# Mutating a nanobody against a Streptomyces caatingaensis cupin

The target is a cupin from Streptomyces caatingaensis.

Target sequence: MALRDVAANRRRGGEMQVLLSPKTVGCATGFFGQLTLTPGEFVSEHYHPYSEEYLFVIEGALKVRLNGEQEVELAVGEGIVVPIGVRHRVTHSGSVRARAVFQLAPLAPRPDLGHVDTEPAPRAAEPVPDVGGTR

Starting nanobody, numbered sequentially along the chain: QVQLQESGGGLVQAGGSLRLSCAASGSTSSISITGWYRQAPGKLRELVAAIGSNGDTLYADSVKGRFTISRDNAKNTVYLQMNSLKAEDTAVYYCNALTARRFGFDQYWGQGTQVTVSS

Backbone model:
Amino acid sequence: MALRDVAANRRRGGEMQVLLSPKTVGCATGFFGQLTLTPGEFVSEHYHPYSEEYLFVIEGALKVRLNGEQEVELAVGEGIVVPIGVRHRVTHSGSVRARAVFQLAPLAPRPDLGHVDTEPAPRAAEPVPDVGGTR
Amino acid sequence: QVQLQESGGGLVQAGGSLRLSCAASGSTSSISITGWYRQAPGKLRELVAAIGSNGDTLYADSVKGRFTISRDNAKNTVYLQMNSLKAEDTAVYYCNALTARRFGFDQYWGQGTQVTVSS
């Protein structure tokens, strides 16, 4: 799968492309993709009821606010795990485009159960990403 | 290091109540988040409820209005009051503590306590 072949999801802000998932490649345990943020953009606060999230910065810089309190700045080559049930908000940092890869595992029982918003999503009418998989 | 000791599990009839306790010891002042998770046989572990050091609480939709998480700082103990219990609440309940570090958290888990809801 190539990023050019994957539509961006913008529901929570930024551009998320789920590249590797049960839907795209038939994997069984999780999904993987790329987040792009430009200056002024953010990913609205949410948590994952079933999954850990791994996030690794490959370009630019991001801030991650955890549990509404701790802020962690991530530069190129730095990563974080967001534990199951921890609310997090991702904001762009610096002056240039930021890109990070993300992975979530294990899969939620259904794709629509994989994320819970804890603030209004900027584009709430856009569906959540359909990562596929049956549970 | 943080150690967690769960208690309060058991057998209860549907519609009944239980209170789970999670007593923390060790470096308890570094705990940022304490949570309750559950896992039924053949199912994934899932968040039930969490409480942050700032007092913010979070509940899974399946337990909202029935379960209440609370903290007693003097005892370093977090409670889960479970009311109006249903058969689908049957699971092993785990306490989890997250301690802040520069990049994320260290995680600590209790051994779990069984909750069984009979019809």

All structures and effects described here are computed, coming from comparisons of predicted interfaces rather than from measurements.

## CDR2 beside target Y47, N67 and E69

Round 1 makes L58->F in the binder's CDR2, where the leucine packs against target Y47. The variant ranks far below the starting design, which remains the current lead. It has no reliable predicted pose, so its contacts cannot be read. A rigid ring may simply be too bulky for the space the leucine fills.

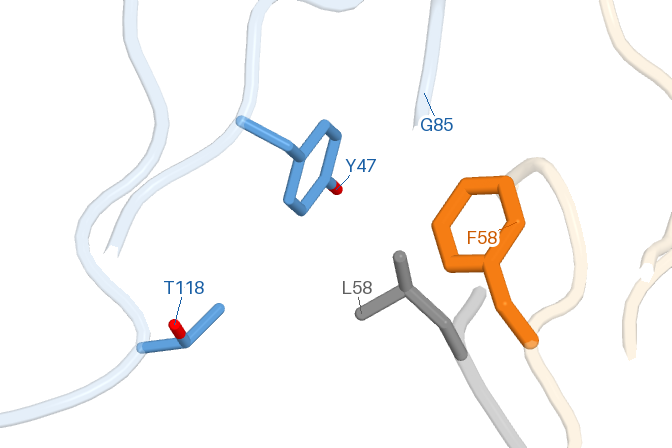
L58->F near target Y47, G85 and T118, with the old side chain in gray, the new one in orange and target residues in blue. Dashes in these pictures mark polar contacts in a single prediction; a bond that most other predictions lack is treated as absent in the text.

Round 2 tries N54->H. This CDR2 asparagine packs on target E69 and hydrogen-bonds to it through both backbone and side chain. The variant is predicted to bind more weakly and is dropped. Histidine keeps the packing but loses both bonds. Binder S53 picks up a bond to E69, but binder D56 now sits close to that like charge, and binder L44 and Q107 each lose a packing contact. The ring probably cannot reproduce asparagine's bonding geometry.

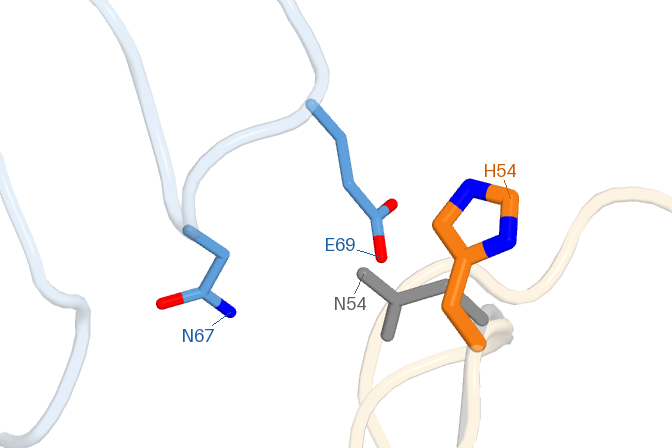
N54->H with target N67 and E69.

In round 3, G52->S adds a side chain to a CDR2 glycine that only grazes target N67. The variant scores about level with the current lead and is not kept. Serine does form a hydrogen bond to N67, but such a bond may only repay the cost of stripping water from both partners.

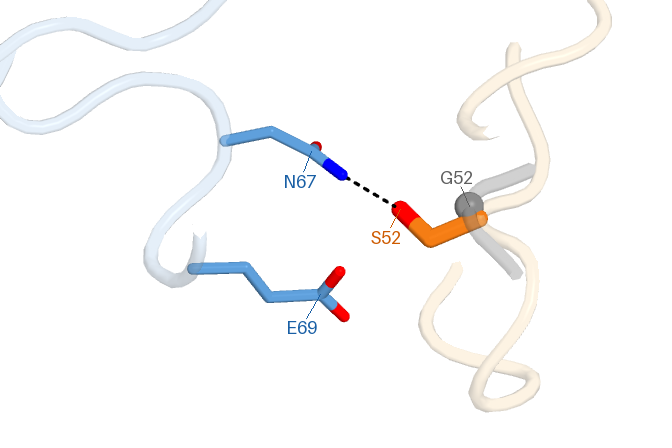
G52->S with target N67 and E69.

Round 4 makes S53->R at the next binder position, where serine has little contact with target E69. This design ranks higher and becomes the current lead. The arginine also only brushes E69, so no new direct contact explains the gain. A positive charge near the glutamate may help, since charges attract over a distance.

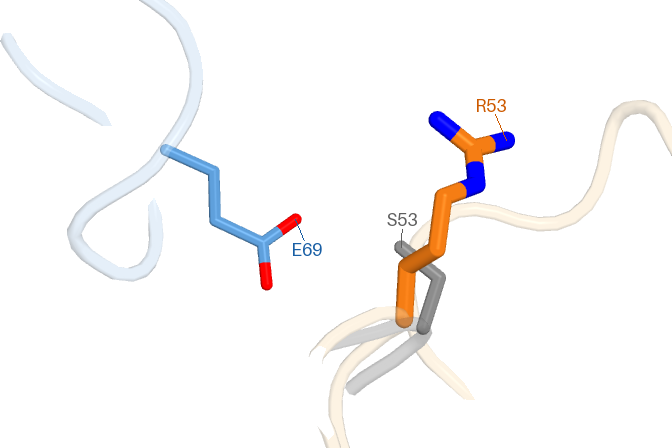
S53->R with target E69.

## The CDR3 phenylalanines and CDR2 position 54

Round 5 tests F103->W. The CDR3 phenylalanine lies against target strand residues V72, L74 and E78. The variant scores far below the current lead and is discarded. Tryptophan touches the same residues, but a backbone hydrogen bond between binder framework L47 and target P49 disappears. The larger ring may shift how the whole nanobody sits.

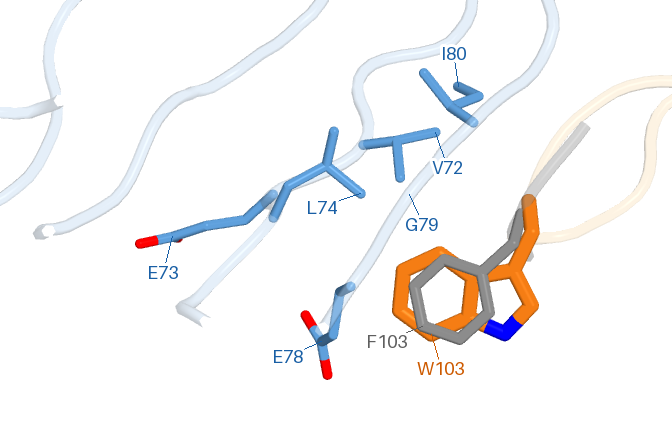
F103->W with target V72, L74, E78 and their neighbours.

Round 6 returns to the asparagine bonded to target E69, with N54->D. Predicted binding is weaker, so asparagine stays. Aspartate is nearly the same shape, but it loses the hydrogen bonds and puts a negative charge beside the glutamate. Repulsion probably adds to the cost, which new packing of binder L58 on target R87 does not offset.

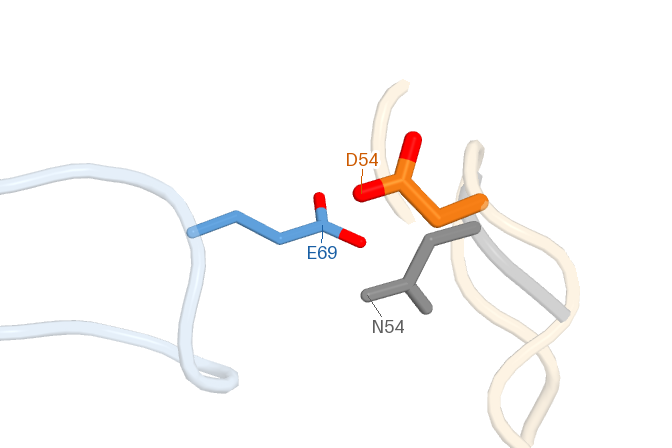
N54->D with target E69.

With F103->G, round 7 removes the ring that covers target V72, L74 and E78. The design ranks far lower and is set aside. No dependable pose is predicted. Glycine gives up the hydrophobic contact and probably loosens the loop as well. Taken with the tryptophan result, this suggests that the site needs a side chain of about phenylalanine's size.

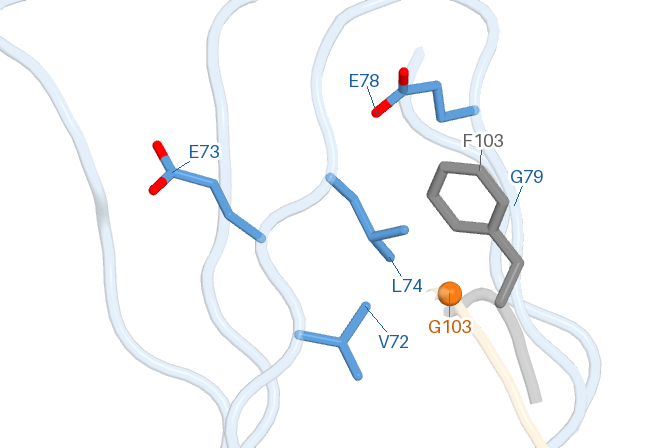
F103->G, laid onto the earlier design's pose, with target V72, L74, E78 and their neighbours.

Round 8 makes N54->Y, again replacing the binder's hydrogen-bonding partner for target E69. The variant is predicted to bind much more weakly, and the current lead stands. Tyrosine packs on E69 without bonding to it, and binder L58 again reaches target R87. Every replacement tried here loses these bonds, which suggests that a small, neutral amide suits the spot.

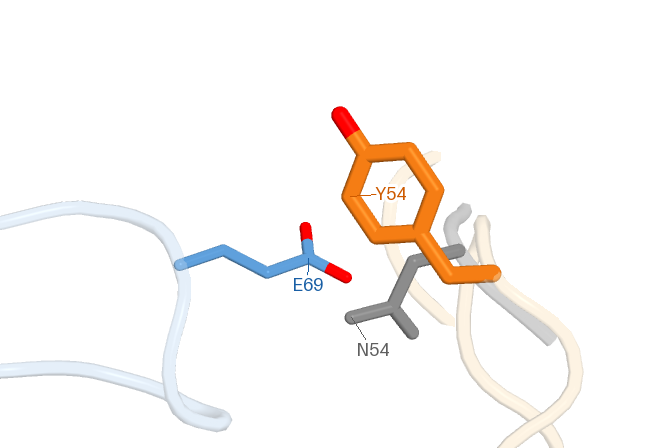
N54->Y with target E69.

Round 9 brings F105->I to CDR3, where the phenylalanine packs on target L66 and P83. It scores far below the current lead and is not carried forward. The pose is too uncertain to show contacts. Isoleucine is still hydrophobic, so shape is the likelier problem: it branches right next to the backbone, which may crowd the loop.

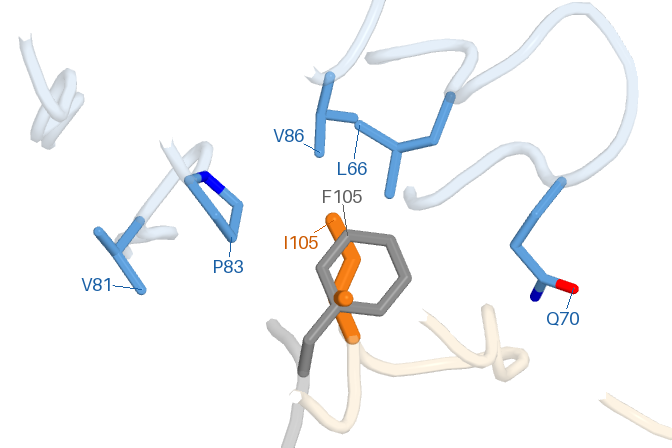
F105->I with target L66, Q70, V81, P83 and V86.

## CDR1 and CDR2 around target N67 and R87

In round 10, S32->L enlarges a CDR1 serine that lightly touches target N67 and E69. The variant ranks much lower and is dropped. Leucine only skims those residues and Q70. Binder L58 gains packing on target R87, while the backbone bond from binder L47 to target P49 is lost. A greasy side chain probably gains little among these polar neighbours and may displace the binder.

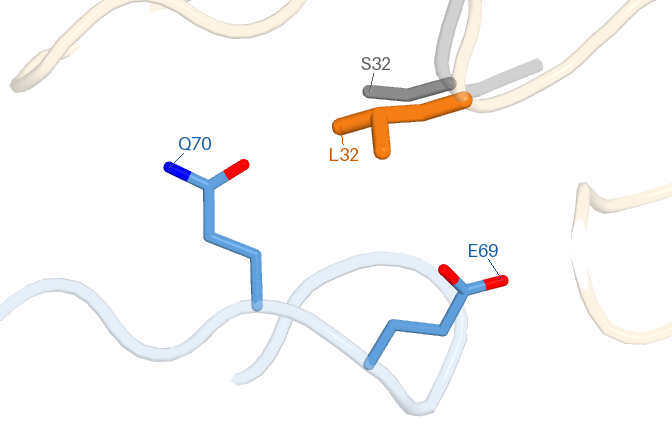
S32->L with target E69 and Q70.

Round 11 makes I33->R in CDR1, where isoleucine packs against target N67 and V86. The new design is predicted to bind more tightly and takes over as the current lead, carrying both R33 and R53. R33 gives up that packing for a hydrogen bond to the backbone of target G85, and binder L98 leaves target P83. Arginine's long reach to an exposed backbone group is plausibly worth more than the lost contacts.

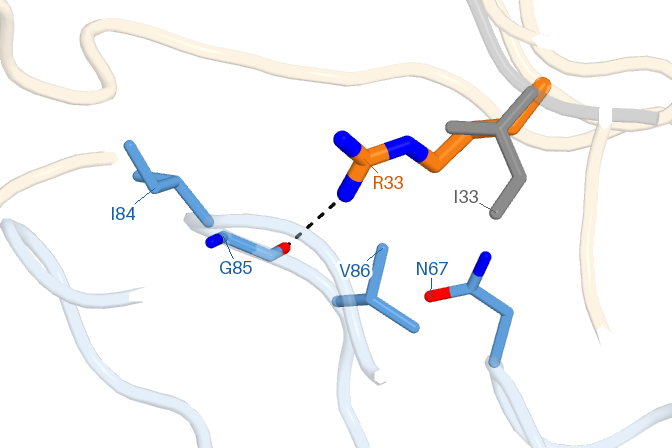
I33->R with target N67, I84, G85 and V86.

Round 12 tries D56->Y. This CDR2 aspartate forms a salt bridge with target R87 in the starting design, though it makes only marginal contact in the current lead. The variant scores below the current lead, so aspartate stays. Tyrosine packs on R87, but that seems a poor exchange for an opposite charge near the arginine.

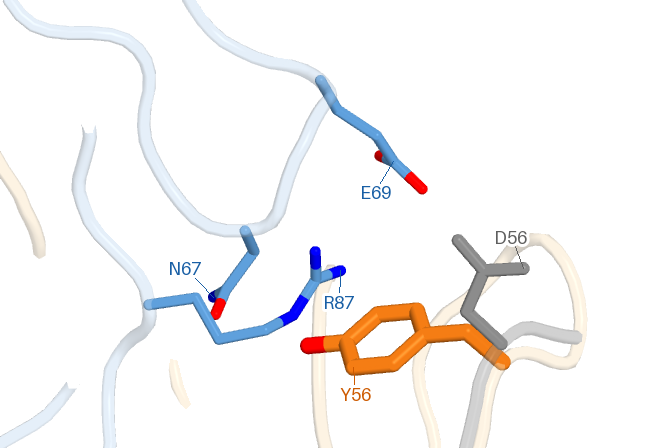
D56->Y with target N67, E69 and R87.

## CDR3 around target Q70 and P83

Round 13 makes A100->D, at a CDR3 alanine just within reach of target Q70. The ranking is essentially unchanged, and the mutation is not kept. Aspartate hydrogen-bonds to Q70 and binder N54 gains a bond to target E69, but the backbone of binder R101 loses its bond to Q70. The gains and the loss appear to cancel.

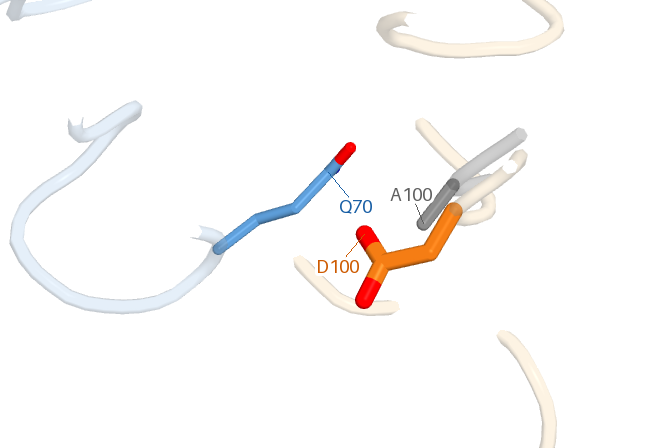
A100->D with target Q70.

Round 14 tests F105->L, with the binder's phenylalanine now resting on target L66, P83 and V86. The variant ranks higher and becomes the current lead. Leucine keeps all of this packing, and binder A100 settles onto target Q70. The gain comes even though binder L47 loses its contacts with target Y47 and P49, and binder F103 leaves target V72. Leucine branches farther from the backbone than isoleucine, so it may fill the patch without crowding and let CDR3 sit closer.

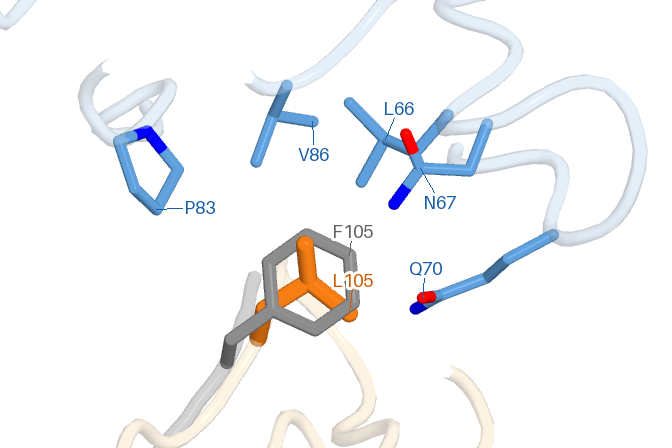
F105->L with target L66, N67, Q70, P83 and V86.

In round 15, R101->G removes the side chain of a CDR3 residue that bonds to target Q70 through its backbone. Predicted binding is far weaker, so arginine stays. The backbone bond survives, but binder L58 loses its packing on target R87 and binder F103 its packing on target L74. The local contact does not explain the drop. Glycine may make the loop too flexible, or the positive charge may matter near this acidic stretch of the target.

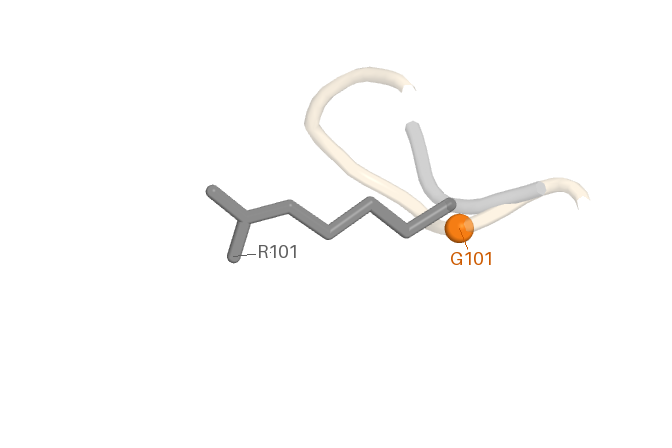
R101->G, with no target residue close enough to be drawn.

## What the target wants from a binder

The best design carries I33->R + S53->R + F105->L. It ranks far above the start, and its interface is predicted with confidence.

Final sequence: QVQLQESGGGLVQAGGSLRLSCAASGSTSSISRTGWYRQAPGKLRELVAAIGRNGDTLYADSVKGRFTISRDNAKNTVYLQMNSLKAEDTAVYYCNALTARRFGLDQYWGQGTQVTVSS

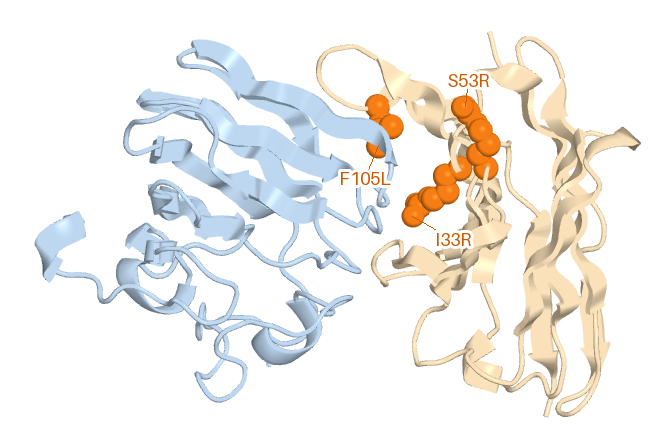
The whole final complex, with the target in pale blue, the binder in pale orange and the side chains that differ from the start as orange spheres.

In CDR3, the predictions favor hydrophobic side chains of the right shape: phenylalanine at 103 against target L74 and E78, and leucine at 105 against target L66, P83 and V86. The backbones of binder R101 and G104 bond to target Q70, and position 101 does far better as arginine than as glycine.

In CDR1 and CDR2, they favor matched polar groups. Binder R33 reaches the backbone of target G85, and in the final model binder R53 and D56 form salt bridges with target E69 and R87, respectively. Binder L58 packs on target Y47 and R87. Asparagine is the best residue tried at 54, although its bonds to E69 are absent from the final model.

The framework also contributes, though these contacts are untested by mutation. Binder Y37 meets target I84, E46 bonds to target Y50, and L44 packs on target Y50, P106 and P109.

The predictions argue against rings at binder positions 54, 56 and 58, a negative charge at 54, leucine at 32, tryptophan at 103, isoleucine at 105, and glycine at 101 or 103. An added hydrogen bond, as at 52 or 100, is not by itself enough to improve predicted binding.